# Editing a nanobody against a Phenylobacterium globin

The target is a globin from Phenylobacterium.

Target sequence: MSQAADTAPKPITPYQALGEEVGVRALAEAFYDAMEREPSLAALRAMHGADLTPMKARLADFLIGWTGGPPVYSARHPGRPCVMSAHAPFPIGAEAASQWLACMKIALDEVGAEPALRKLLEPAFERMCQGLRSR

Starting nanobody, numbered sequentially along the chain: DVQLVESGGGLVQPGGSLRLSCAASGDISENYIMGWYRQAPGKQRELVATIGPFEGPNYADSVKGRFTISRDNAKNTVYLQMNSLRPEDTAVYYCNAFGFAFGGGALDYWGQGTLVTVSS

The two are predicted to dock like this:
Amino acid sequence: MSQAADTAPKPITPYQALGEEVGVRALAEAFYDAMEREPSLAALRAMHGADLTPMKARLADFLIGWTGGPPVYSARHPGRPCVMSAHAPFPIGAEAASQWLACMKIALDEVGAEPALRKLLEPAFERMCQGLRSR
Amino acid sequence: DVQLVESGGGLVQPGGSLRLSCAASGDISENYIMGWYRQAPGKQRELVATIGPFEGPNYADSVKGRFTISRDNAKNTVYLQMNSLRPEDTAVYYCNAFGFAFGGGALDYWGQGTLVTVSS
Repeated sequence: MSQAADTAPKPITPYQALGEEVGVRALAEAFYDAMEREPSLAALRAMHGADLTPMKARLADFLIGWTGGPPVYSARHPGRPCVMSAHAPFPIGAEAASQWLACMKIALDEVGAEPALRKLLEPAFERMCQGLRSR
Repeated sequence: DVQLVESGGGLVQPGGSLRLSCAASGDISENYIMGWYRQAPGKQRELVATIGPFEGPNYADSVKGRFTISRDNAKNTVYLQMNSLRPEDTAVYYCNAFGFAFGGGALDYWGQGTLVTVSS
């Protein structure tokens, strides 16, 4: 992500800016709570099982590492990755991909992410969604 | 879909240096947490270093201060600079890309590995 569009911020990671582990877990919680709550996210919700609780932990573990925090996603099984086998990318439709990004924007708003942080994270989430759709 | 190709392994004396490279297909390096793992003979594969799209590298304690992970997004390549090599660093080194799967599971891609031997 380029910082040239804004003032040069201090060199902290998005992980730190989100409030480290506690903040990132709050973001993942807010994400799935919004998905359950908002009728406008129905296509996305339909891709998930009845209980979203395991997904909150999984998303949080990924986001901690992805934003620059420790690799908690790999620590469950010392000597091997947390996720053991490659799965084919799970393609999502345009509607569900759009709803995923919308859901994350709601979650970022709910956890009070600063505008500068959102300017950094939202394009990265959008690219993540569009990369998976192209498969 | 995702292909990872490691290079740069070889034989080196203790105290020496090597730089490993991992070329990734497409633009997936920005969507994934990239990592280096290693597996010595008779041992389990272990994490060496990780780096996400926002920097913030993480290292195993055994390599901190000696190894540096970095990424060049323009070349879609991840590097592992290995300095002050020791015989216990001898292993096959694997590049890994770890991503989030929206419907469950994870996206977990591995290269074929490159052998590093540290021996006098």

All structures and binding effects described here come from computation rather than experiment.

## 1. Asn31→Ser + Leu107→Glu

This candidate ranks about level with the starting design. In CDR1, Ser31 only grazes the target around Trp66 and Met128, as asparagine did. In CDR3, Glu107 gives up leucine's packing on target Pro89 and just brushes Ala88, while binder Phe100 loses target Arg58. These contacts seem dispensable, and the start remains the running best.

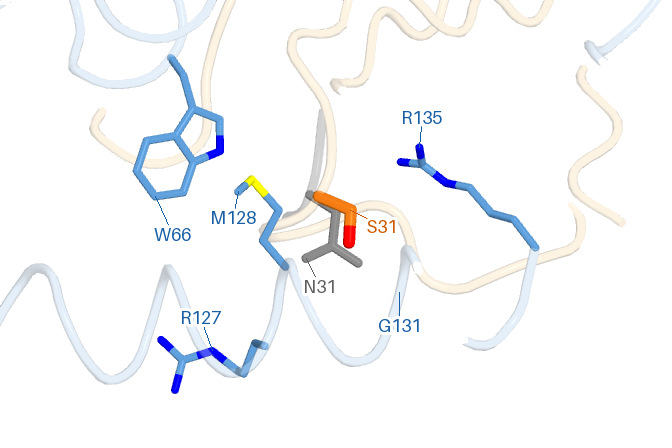
Asn31→Ser near target Trp66, Arg127 and Met128, with the old side chain gray, the new one orange and target residues blue. In every panel, a dashed line is a polar contact in that particular model; a bond that most other predictions lack is treated as absent in the text.

## 2. Ile33→Asp + Ala106→Ser

Computed binding drops sharply. Ile33 in CDR1 rests against target Phe62, Gly65, Trp66 and Tyr73, and aspartate keeps only Gly65. CDR3 position 106 has no lasting contact as either alanine or serine. The likelier culprit is therefore Asp33, which puts a charge against an aromatic patch, though the edits are not tested separately.

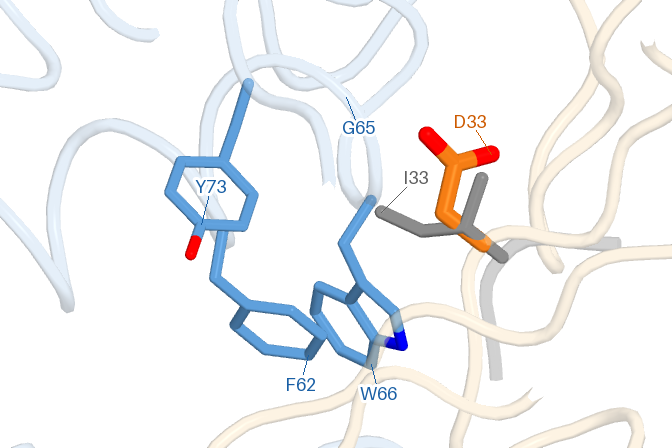
Ile33→Asp with target Phe62, Gly65, Trp66 and Tyr73.

## 3. Gly56→Tyr + Phe98→Trp

The prediction hardly moves. Tyr56 in CDR2 reaches target Thr13 and Pro14, and Trp98 in CDR3 adds Asp61 to the phenylalanine's contacts with Phe62 and Tyr73. However, binder Ile33 loses Tyr73, so gains and losses may cancel. Neither edit is kept.

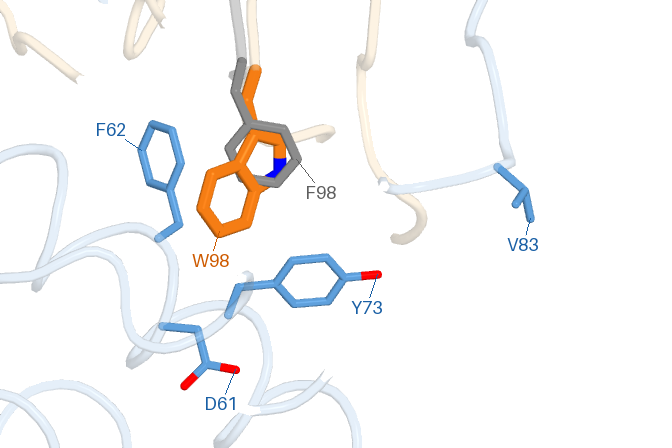
Phe98→Trp beside target Asp61, Phe62 and Tyr73.

## 4. Ile33→Leu + Phe100→Val

This pair ranks far lower, and the complex can no longer be modelled with confidence. Before the edits, Ile33 in CDR1 covers the target's aromatic patch, and Phe100 in CDR3 lies against Met55, Arg58, Leu59 and Phe62. Both replacements are hydrophobic, but leucine branches differently from isoleucine and valine is much smaller than phenylalanine. Either could spoil the fit.

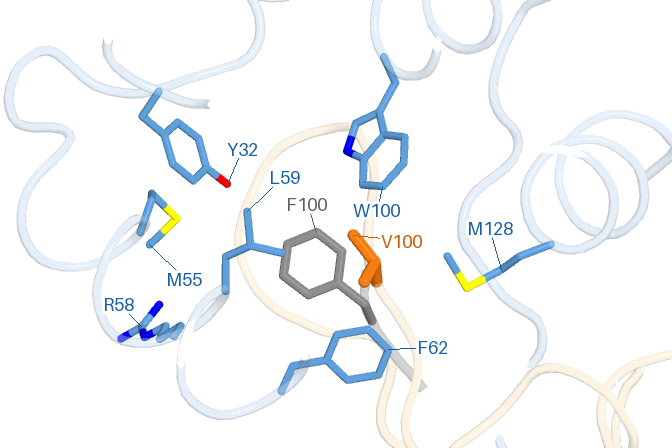
Phe100→Val with target Met55, Arg58, Leu59 and Phe62.

## 5. Gly103→Leu

Computed binding is essentially unchanged. Glycine at this CDR3 position skims target Met47 and Phe90, whereas leucine settles against them and His48. Binder Thr50 also picks up target Pro71. The contacts don't explain why the extra packing earns nothing, and the starting design stays.

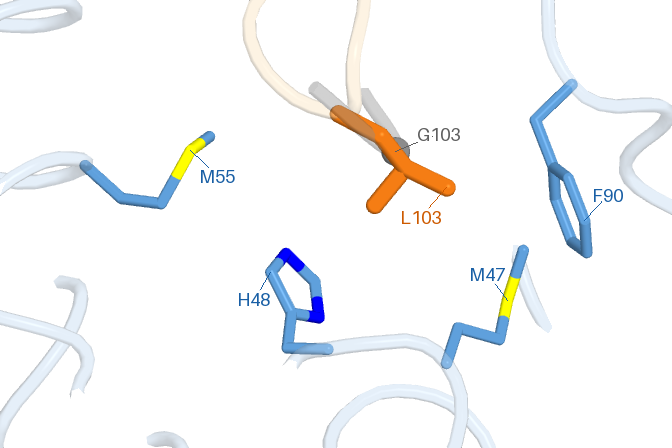
Gly103→Leu among target Met47, His48 and Phe90.

## 6. Phe100→Leu + Gly105→Pro

These CDR3 edits come out roughly even with the running best and are not adopted. Leu100 retains target Leu59 and Phe62, trading Met55 and Arg58 for the target's Trp100 and Met128. Pro105 makes only glancing contact, as glycine did, and binder Phe102 loses its backbone hydrogen bond to target His48. Position 100 apparently can do without an aromatic ring, at least in this pairing.

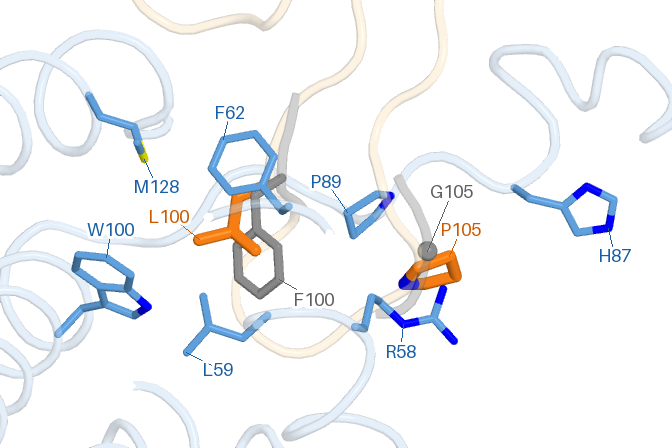
Phe100→Leu + Gly105→Pro with target Arg58, Leu59, Phe62, Pro89 and Trp100.

## 7. Pro53→Phe

The candidate is predicted to bind more weakly. Pro53 in CDR2 sits on target Trp66. Phenylalanine keeps that contact, reaches Ala124 and forms a backbone hydrogen bond with Trp66, so the contacts alone don't account for the decline. One possibility is that proline's restricted backbone helps hold the loop in shape.

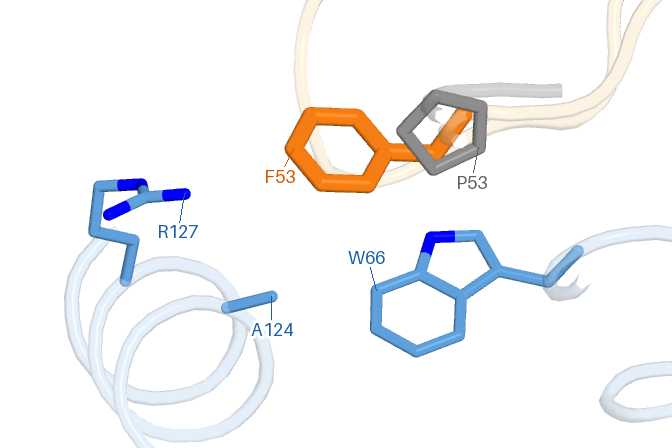
Pro53→Phe next to target Trp66, Ala124 and Arg127.

## 8. Ala106→Glu

Computed binding goes up. Alanine at this CDR3 position has no persistent partner, but glutamate is long enough to form a salt bridge with target Arg76. Binder Thr50 also gains packing on target Pro71. Giving an idle position a charge complementary to nearby arginines is the probable benefit, and this candidate becomes the running best.

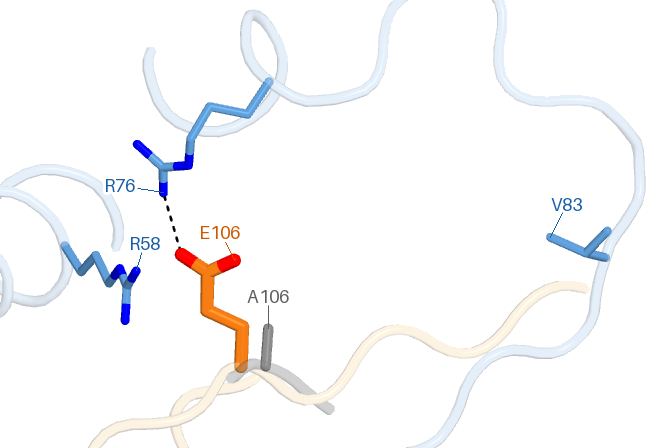
Ala106→Glu with target Arg58, Arg76 and Val83.

## 9. Tyr32→Val

This edit comes out behind in the prediction. The binder's Tyr32, in CDR1, only brushes target Leu132, and valine brushes Trp66 instead. Meanwhile binder Phe100 loses target Met55. With so little direct contact at stake, the ring may matter mainly as support for the binder's own loops.

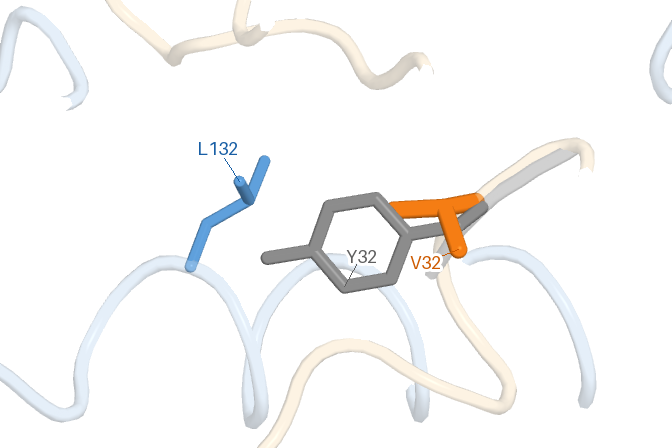
Binder Tyr32→Val near target Leu132.

## 10. Asn31→Thr + Phe100→Trp

Together these are predicted to bind more tightly, and both carry forward. Thr31 in CDR1 packs against target Met128 and Leu132, which asparagine merely grazed. Trp100 in CDR3 meets the same Met55, Arg58, Leu59 and Phe62 with a larger ring system, although binder Thr50 loses target Pro71. Threonine's methyl group and the broader indole both plausibly suit these largely nonpolar surfaces, but the credit can't be divided.

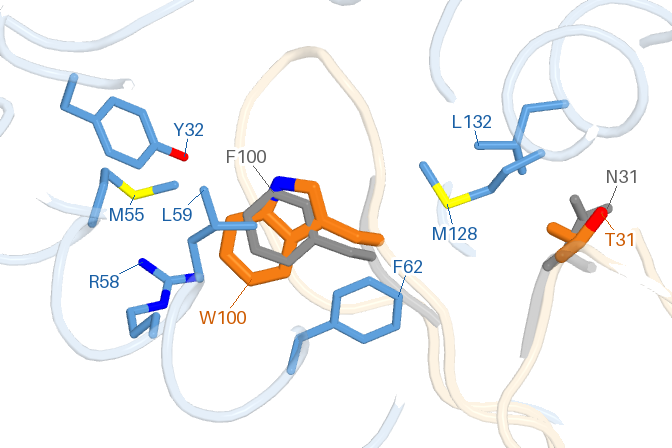
Asn31→Thr + Phe100→Trp with target Met55, Arg58, Leu59, Phe62, Met128 and Leu132.

## 11. Tyr32→Phe

The ranking stays about where it is. Without the hydroxyl, this CDR1 ring moves from grazing target Leu132 to packing on it, as binder Leu107 now also does, but binder Glu30 loses its salt bridge to target Arg127. Set beside the valine result, this suggests that the ring matters more than the hydroxyl. Tyrosine stays.

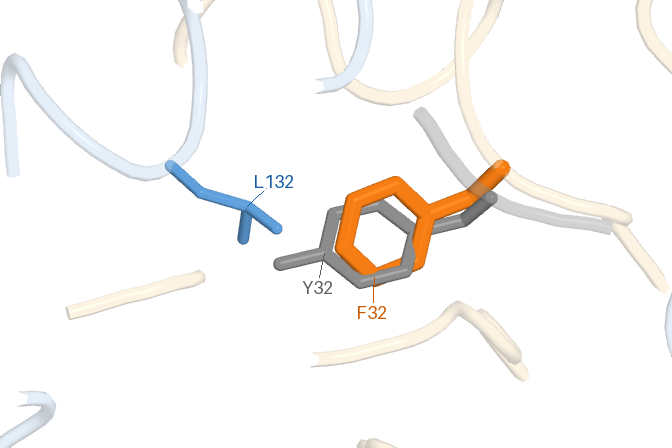
Binder Tyr32→Phe beside target Leu132.

## 12. Phe102→Pro

Predicted binding holds steady. Phe102 in CDR3 lies against the target's Ile92, Ala97, Trp100, Cys129 and Leu132, and its backbone hydrogen-bonds to His48. Proline loses Ala97 and that bond but preserves the remaining packing. A smaller nonpolar ring seems adequate here, though it offers no reason to replace phenylalanine.

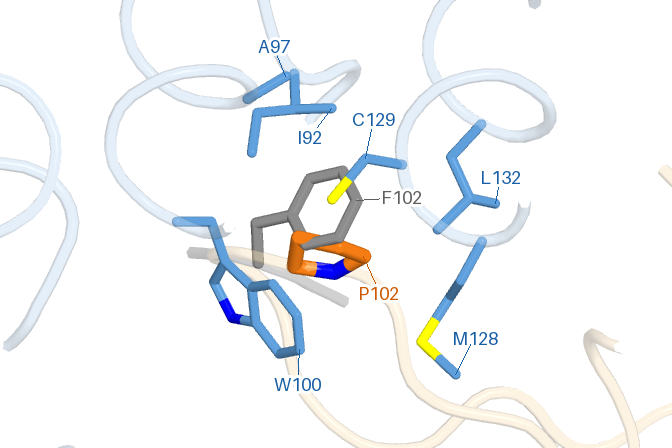
Phe102→Pro among target Ile92, Trp100, Cys129 and Leu132.

## 13. Glu106→Tyr

This candidate is about tied with the running best, so glutamate remains. In the current model, Glu106 in CDR3 packs against target Arg58 and makes its salt bridge there rather than with Arg76. Tyrosine keeps the packing and hydrogen-bonds to the Arg58 backbone instead. Elsewhere, binder Tyr32 gains target Leu132, and binder Trp100 swaps Met55 for the target's Trp100. Reach and polar contact may count for more at position 106 than charge itself.

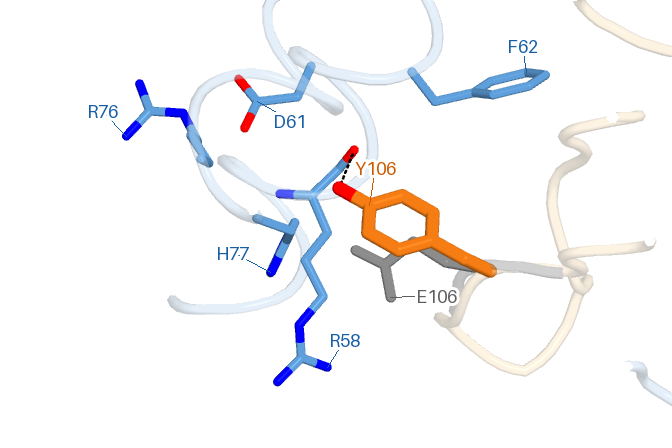
Glu106→Tyr with target Arg58, Asp61 and Arg76.

## 14. Thr50→Gln + Gly99→Leu

Computed binding goes down. Gln50 in CDR2 packs on target Pro71, which threonine only skims in the running best. Leu99 in CDR3 reaches Phe62, Met128 and Leu132, where glycine just brushed Phe62. Binder Tyr37, Asn96 and Phe98 also pick up target Arg80, but Ile33 loses target Tyr73 and Glu106 stops packing on Arg58. The added bulk may disturb the existing fit, though neither edit can be singled out.

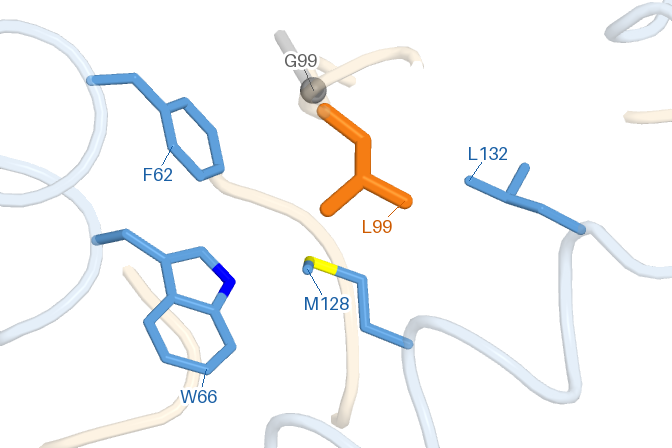
Gly99→Leu with target Phe62, Trp66, Met128 and Leu132.

## 15. Phe54→Asp + Asp108→Tyr

The candidate falls far behind in the prediction, with no reliable placement on the target. Phe54 in CDR2 had been nestled among target Pro14, Trp66, Thr67, Leu120, Leu121 and Ala124, while Asp108 in CDR3 only grazed His77 and Ala86. Replacing a well-packed ring with a small charged group is the more plausible cause, although Tyr108 may contribute.

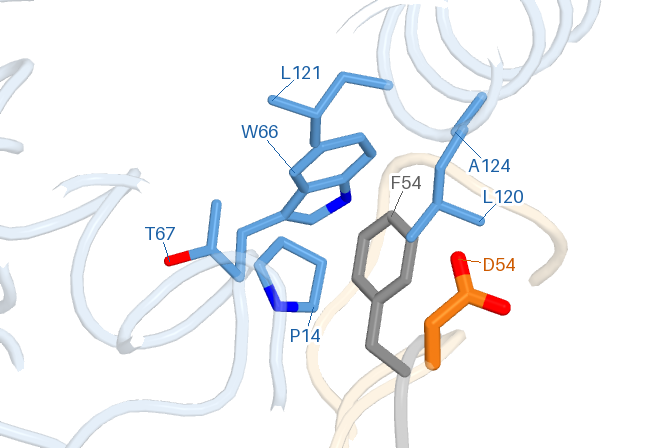
Phe54→Asp, laid onto the earlier design's pose, with target Pro14, Trp66, Leu120 and Leu121.

## 16. Gly52→Ser + Gly56→Thr

This CDR2 pair ranks higher and becomes the running best. Ser52 lightly touches target Gly65, Trp66 and Gly68, where glycine had no stable contact. Thr56 turns a faint contact with Gly68 into packing and adds Thr13.

The binder also shifts on the target. Its Phe102 gains Arg133, its Gly103 backbone hydrogen-bonds to His48, and framework Trp110 meets His77, while Thr31 loses Met128 and Glu106 loses its packing on Arg58. Replacing the glycines may steady the loop, but that effect can't be separated from the new contacts or the shift.

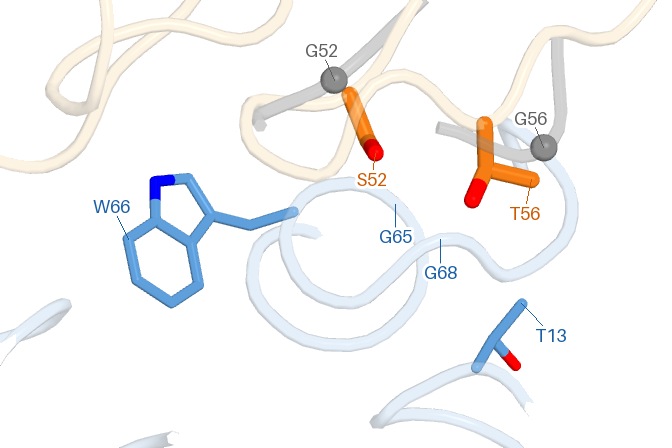
Gly52→Ser + Gly56→Thr with target Thr13, Gly65, Trp66 and Gly68.

## The final design and what the target favors

The best design overall carries Asn31→Thr + Gly52→Ser + Gly56→Thr + Phe100→Trp + Ala106→Glu. It ranks far above the start, and its interface is predicted with confidence.

Final sequence: DVQLVESGGGLVQPGGSLRLSCAASGDISETYIMGWYRQAPGKQRELVATISPFETPNYADSVKGRFTISRDNAKNTVYLQMNSLRPEDTAVYYCNAFGWAFGGGELDYWGQGTLVTVSS

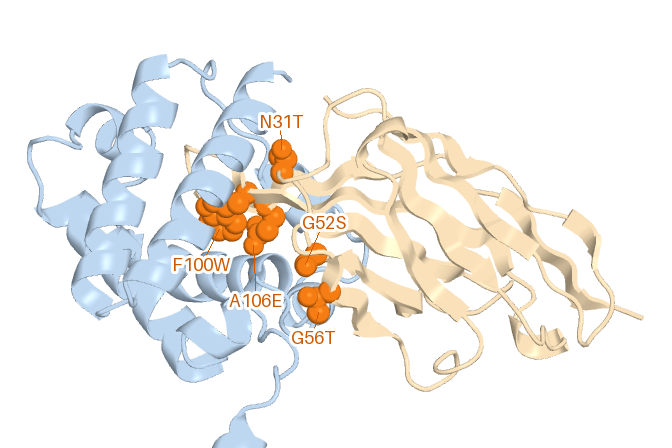
The final complex, with the target pale blue, the binder pale orange and side chains that differ from the start shown as orange spheres.

The predictions favor a hydrophobic core against the target's helices. Binder Ile33 and Phe98 cover the patch around Phe62 and Tyr73, and Pro53 and Phe54 lie against Trp66, with Phe54 extending to Pro14 and Leu120. Position 100 favors a sizeable nonpolar side chain against target Leu59 and Phe62, with tryptophan in the best design and leucine tolerated. Position 102 accepts phenylalanine or proline against target Cys129 and Leu132.

Around that core, the models favor polar partners: binder Glu30 for target Arg127, Asn58 for the Gly69 backbone, Asp108 for His77, and glutamate or tyrosine at 106 for Arg58. Small hydroxyl-bearing residues at 31, 52 and 56 appear in the improving pairs, and an aromatic ring is preferred at binder position 32.

The predictions argue against replacing Pro53 with phenylalanine or Tyr32 with valine. From paired edits only, they also caution against aspartate at 33 or 54, Leu33 with Val100, and Gln50 with Leu99. Extra contacts alone often leave computed binding flat or lower, so additions look most promising when they preserve the core packing.